The target was a UspA domain-containing protein from Pseudomonadota.

Target sequence: MYSRIGVPVDLAHTDTLEKAIESAAVLARAFAAPIELVAVTSPSPSEVARDPHAFGEKLAAYAAELSRRHGVRFTAHARVCDDPTVALDRTLFEAFHELGVDLLVVASHVPGVREYVFSSNAGWLASHTDLSVLVVR

Starting nanobody, numbered sequentially along the chain: EVQLVESGGGLVQAGGSLRLSCAASGSISDSIALRWYRQAPGKQRELVASILGDGRTLYVDSVKGRFTISRDNAENTLYLQMNSLKPEDTAVYYCWDWPDPELPDGYWGQGTQVTVSS

Computed backbone of the complex, before any changes:
């Protein structure tokens, strides 16, 4: 049914992702599918990391921990966005498209997800017939 | 790199029991996860049970209380004890071993047929 699951990650607030991650892991076990984590950072220092390389290392460490905890493959994909305040959503969904994700499991609080998933138009996601979305509140 | 060979399948009457074995050609002691899946004719493959590297077990609702997943690390063997078998348990059963988190998928066995007659 599903071959590849995507989860957008806010690495500054991983405690808010627990239910979405567990939901993705249940589905990944059911379908024998891997999970692709995508998180977006800027070139500038942040509270998470001093630079994109350090950010990528933290995301990879998070993916490795989740793989052991849930017994499913989590793979990290850090993306760099010059101005996340204007291009975060585009950067995220382009990454999931490149990775061949066919199911997106999202925590409703992750930046860049909320505007497109909960918009009155059902937005970009409604126009992409190959992608299923599970929103975890 | 790891070969998995299932055995113990067969024909059994409803209410009966079978024990499936999955012999691995390499060590399973450090595996991230080991699982049983099954596939009935014309159906999608479905998860049956999983055992994690830390020993936690997971079962789908349809088999809870009837099936038990276990392993013997010294013999590099995964087991599925199946009790109170029903006709809907009829399927090819596959074992699955994920020994290395860098692998894109785990290794699959060839499958063993279980047929439960009414």

All structures and effects on binding described here came from computation, not from measurement.

On this prediction, R35Y/W96T would make binding much weaker than in the starting nanobody, which served as the first reference. Binder R35, in CDR1, had lain against target R29 and hydrogen-bonded to the backbone of target G71, while W96 in CDR3 had no steady contact. The variant could not be placed on the target with confidence. Tyrosine lacks arginine's flexible reach and may have missed the G71 backbone, although the smaller residue at 96 could also have contributed.

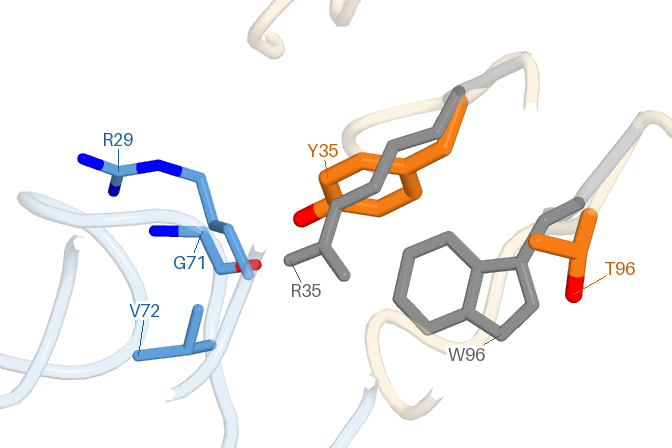
R35Y/W96T overlaid on the reference pose near target R29, G71 and V72, with old side chains in gray, new ones in orange and target residues in blue. In every panel, a dashed line is a polar contact in that particular model; the text follows the consensus of the predictions, so the two can differ.

R35L/L52M/R56E was predicted to strongly disfavor binding, and it too had no reliable pose. In CDR2, binder L52 had only grazed target R69, H70 and G71, and R56 had hydrogen-bonded to the backbone of target R69 at the end of a helix. Neither leucine at 35 nor glutamate at 56 can donate a side-chain hydrogen bond, so the design probably gave up both links to the target backbone at once.

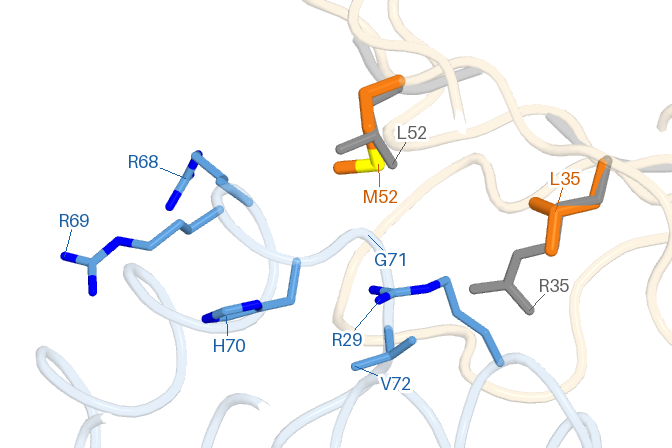
R35L and L52M overlaid on the reference pose, with target R29 and R68 through V72.

R35K/W98M was evaluated for its effect on binding, and the computed call was highly unfavorable. Binder W98, in CDR3, had covered the target loop of G71, V72 and R73. Methionine kept a hydrophobic side chain there and lysine kept the charge at 35, yet the binding mode became uncertain. Lysine is shorter than arginine and lacks its flat guanidinium group, which may have mattered beside target R29 and G71.

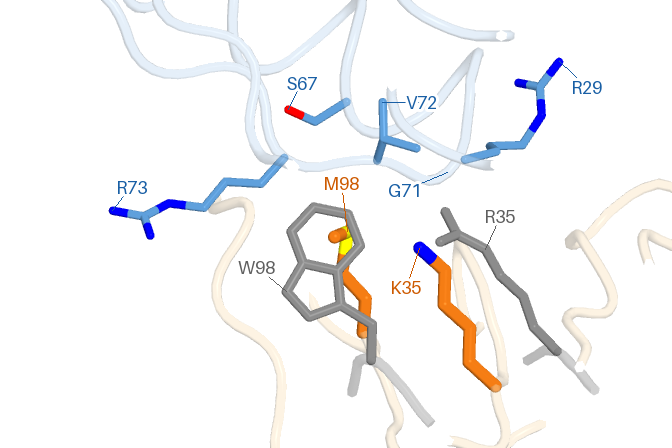
R35K/W98M with target R29, S67, G71, V72 and R73.

Applied to the reference, R35K/R56G/P104T heavily disfavored binding in the model, again without a trustworthy pose. Glycine removed the binder side chain that had reached the target R69 backbone, while P104 in CDR3 had been only marginally in touch with target R73. Replacement of R35 was common to all the designs so far, which suggested a need for arginine there, though it had never been changed alone.

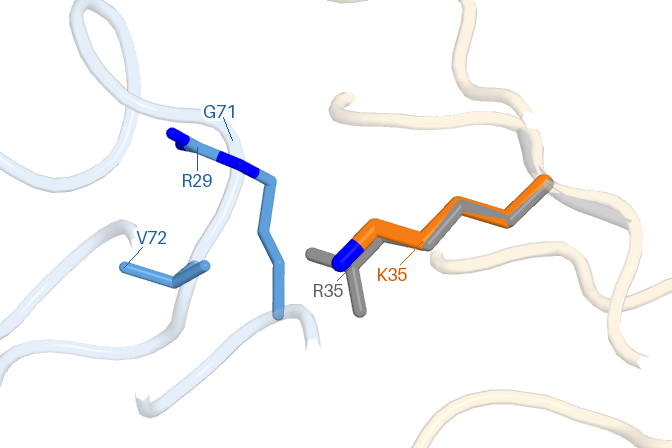
R35K overlaid on the reference pose, with target R29, G71 and V72.

L58E/W98D was predicted to be a better binder, and it became the reference. Both mutations gave up packing: E58 in CDR2 only brushed target R29, where leucine had rested, and D98 only brushed target R73. The pose shifted, however, bringing binder I32 in CDR1 against target S67 and G71, and binder W96 against target A32. Removing the bulky tryptophan plausibly made room for I32, and the acids suited this arginine-rich surface, but the two mutations' shares could not be separated.

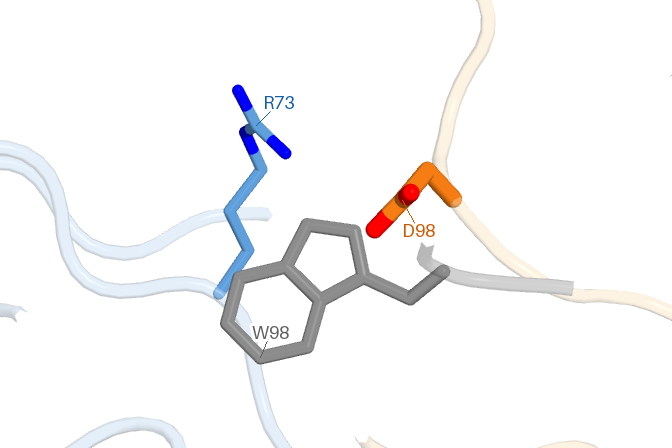
W98D beside target R73, with the old binder overlaid on the new pose.

On this prediction, R56L/E58D/P99Y would make binding far weaker than in the new reference. No dependable pose emerged. Leucine could not make binder R56's hydrogen bond to the target R69 backbone, and aspartate shortened a side chain already at the edge of target R29's reach. Binder P99 had sat against target P34, so a large tyrosine might have crowded that spot or loosened the shape of CDR3. The cause remained unresolved.

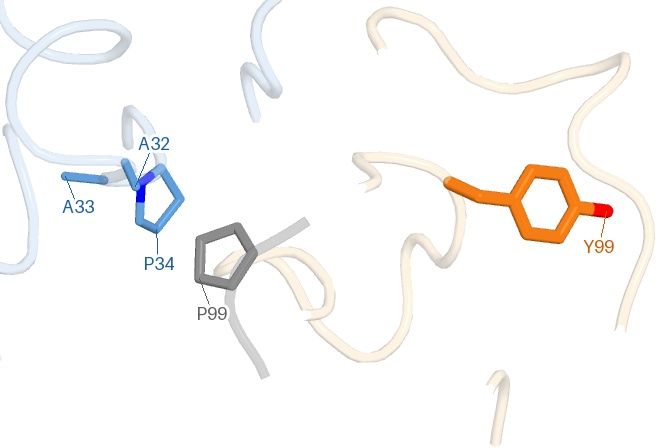
P99Y overlaid on the reference pose, with target A32, A33 and P34.

I32G/R35W/D98T was expected to disfavor binding severely, and its position on the target was left undetermined. Binder I32 had been nestled against target S67, G71, V72 and R73, and glycine offered no side chain to fill that space. Tryptophan displaced the arginine that linked target R29 and G71, and threonine removed the negative charge near target R73. Any of these could have been costly.

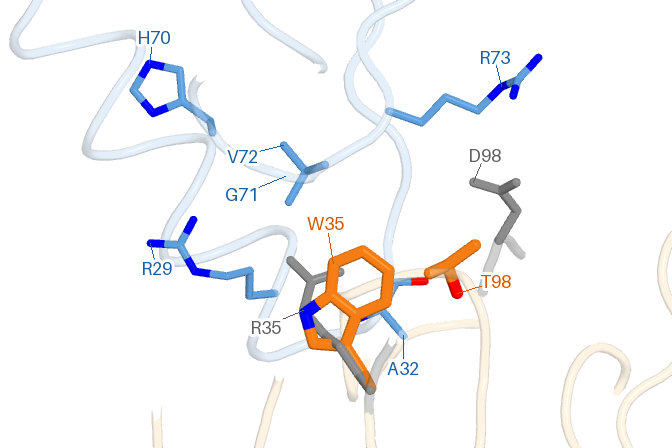
R35W and D98T overlaid on the reference pose, with target R29, A32 and H70 through R73.

R56W/D98W was assessed next, and the predicted effect on binding was very unfavorable. The model found no convincing placement. One tryptophan replaced the binder arginine bonded to the target R69 backbone. The other restored bulk at 98, where aspartate had lightly touched target R73, and it may have competed with binder I32 for the target loop.

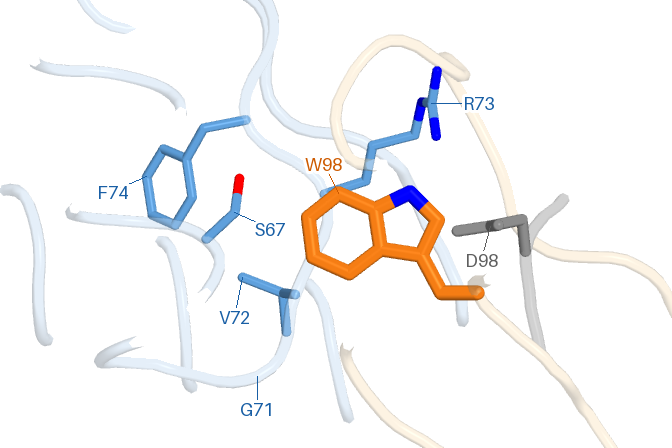
D98W overlaid on the reference pose, with target S67 and G71 through F74.

Applied to the reference, G53S/P101I/E102D favored binding in the model and was carried forward as the new reference. None of the three binder positions had held a steady contact, and S53 in CDR2 and D102 in CDR3 still held none. I101, however, formed a backbone hydrogen bond to target R73. Binder D98 also settled against R73, and framework L47 against target R29. Since the new bond came from the main chain, replacing proline may have helped by letting CDR3 adjust, although the mutations were not tested singly.

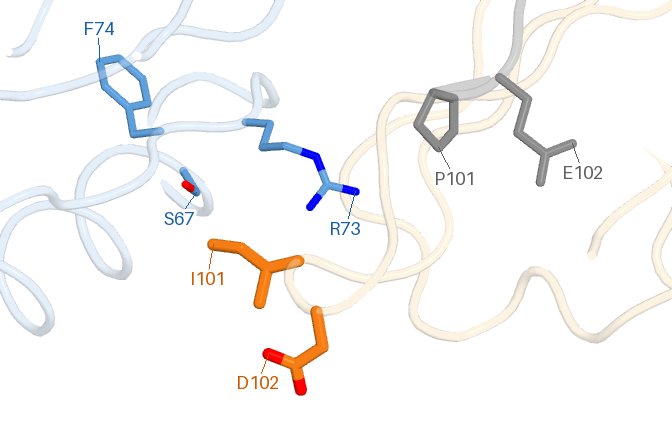
P101I and E102D near target S67, R73 and F74, with the old binder overlaid on the new pose.

R56L/I101D was predicted to be a roughly neutral change, so the reference stayed. Binder R56 had been hydrogen-bonding to the backbones of target R68 and R69, whereas leucine made no lasting contact. D101 kept the backbone bond to target R73 and added a salt bridge to it. The gain may have offset the loss, or both may have been small. Either way, R56 was not indispensable in this setting.

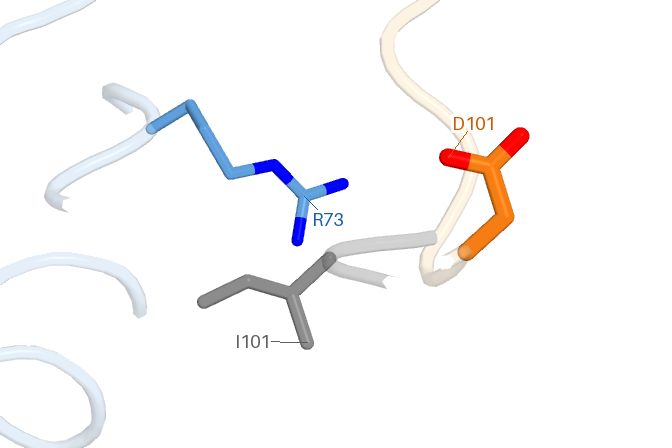
I101D beside target R73, with the old binder overlaid on the new pose.

On this prediction, S53L/D98W/I101P would weaken binding substantially. Binder L53, like the serine, stayed clear of the target, and P101 retained a backbone bond to target R73. W98 covered target G71, V72 and R73 but forfeited aspartate's salt bridge to R73, and binder I32 lost its hold on those same three residues. The tryptophan appeared to take over the surface that I32 had used.

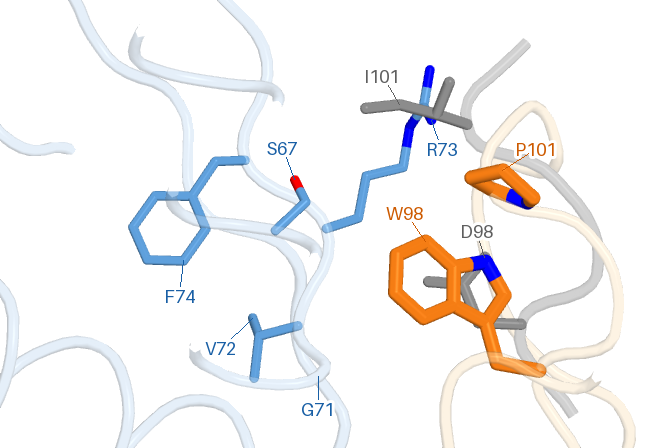
D98W and I101P with target S67 and G71 through F74.

L52V/D98Y/P104R disfavored binding by a wide margin in the prediction. Binder L52 had leaned on target G71, which the shorter valine hardly reached. Y98 lay against target V72 and R73 without the salt bridge, and binder I32 lost both of those contacts. R104 kept proline's backbone bond to R73 but put a positive charge close to target R4 and R73, probably a repulsive arrangement. Binder R56 also lost its bond to target R68. New contacts from binder I101 to target A64 and S67 evidently did not compensate.

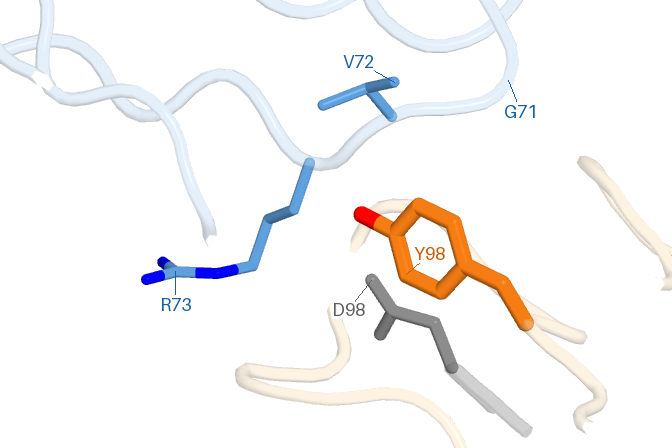
D98Y with target G71, V72 and R73.

I32M/I101L was evaluated against the reference, and the computed call was unfavorable. Binder M32 kept isoleucine's contacts with target G71, V72 and R73 and also reached S67. L101, though, lost the backbone bond to target R73, while binder A33 came away from target G71 and binder D98 no longer nestled against R73. These conservative swaps seemed to disturb the fit of neighboring residues, so hydrophobic character alone was apparently not enough.

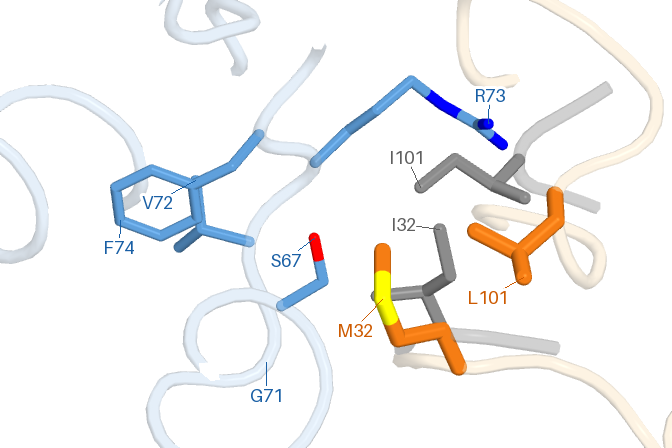
I32M/I101L with target S67 and G71 through F74.

Applied to the reference, D98W/I101P was computed to disfavor binding strongly, showing that this pair did not need S53L to produce a large drop. Binder W98 again occupied target G71 through R73 at the expense of the salt bridge, and this time P101 only skimmed R73. Binder I32 lost target V72 and R73, and L52 lost target G71, while framework Q44 picked up target M1. The result fitted the idea that an aromatic ring at 98 displaces I32, though the proline may have shared the cost.

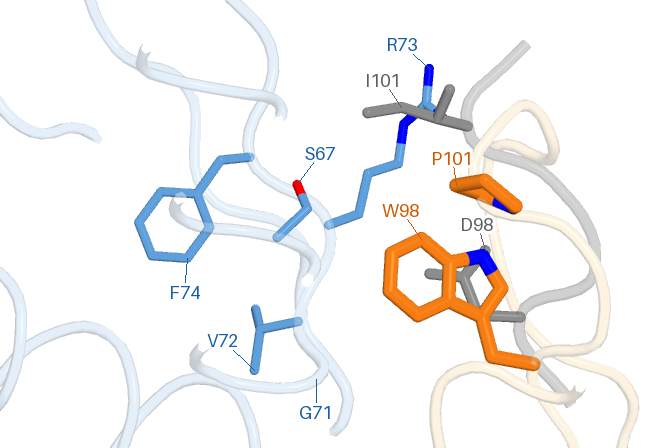
D98W/I101P with target S67 and G71 through F74.

L52N/E58L was predicted to be a better binder and replaced the reference. Binder N52 made only glancing contact with target R68, R69 and G71, where leucine had rested on G71. Restoring L58 exchanged a salt bridge with target R29 for packing against it. An exposed salt bridge can be worth little in water, so covering the arginine's aliphatic stem may have served as well or better, but the contacts did not clearly explain the gain. Leucine's return also hinted that W98D had driven the earlier improvement from L58E/W98D.

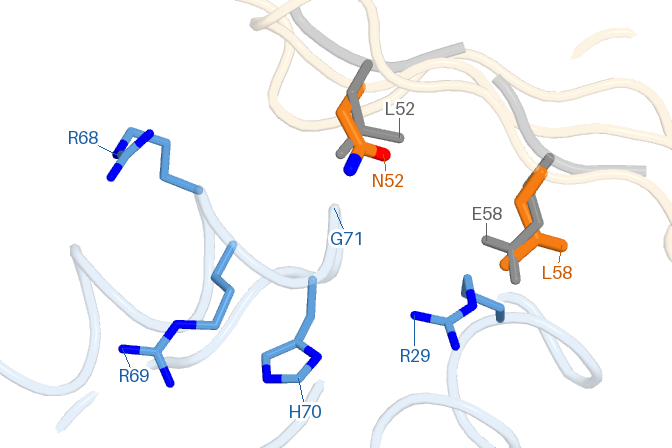
L52N/E58L with target R29 and R68 through G71.

This design was the best overall, with a confidently modelled interface and far better predicted binding than the start. It differed from the starting nanobody by L52N/G53S/W98D/P101I/E102D.

Final sequence: EVQLVESGGGLVQAGGSLRLSCAASGSISDSIALRWYRQAPGKQRELVASINSDGRTLYVDSVKGRFTISRDNAENTLYLQMNSLKPEDTAVYYCWDDPDIDLPDGYWGQGTQVTVSS

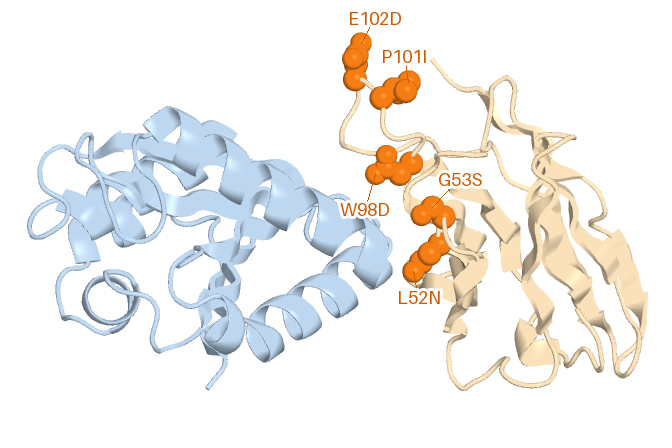
The final complex, with the target in pale blue, the binder in pale orange and side chains that differ from the start as orange spheres.

The predictions favored a binder that held two neighboring patches of this target. At target R29 and A32, the interface relied on binder R35, L47 and L58 against R29, Y37 hydrogen-bonded to the R29 backbone, and W96, W108 and Y37 against A32. R35 also reached the target G71 backbone, and every design that replaced it fared far worse in the model, always alongside other mutations. At the target's G71 to R73 loop, the preferred arrangement was isoleucine at binder 32, with A33 beside it and a small acidic residue at 98.

Around target R73 and R4, the predictions favored an acidic CDR3: D98 and D100 paired with R73, D105 paired with R4, and the backbones of I101 and L103 hydrogen-bonded to R73. Binder R56 added bonds to the target R68 and R69 backbones, but could be given up when aspartate was introduced at 101. The changes to avoid, on these predictions, were replacing R35 or I32, placing an aromatic side chain at 98, returning proline to 101, and adding positive charge near target R4 and R73.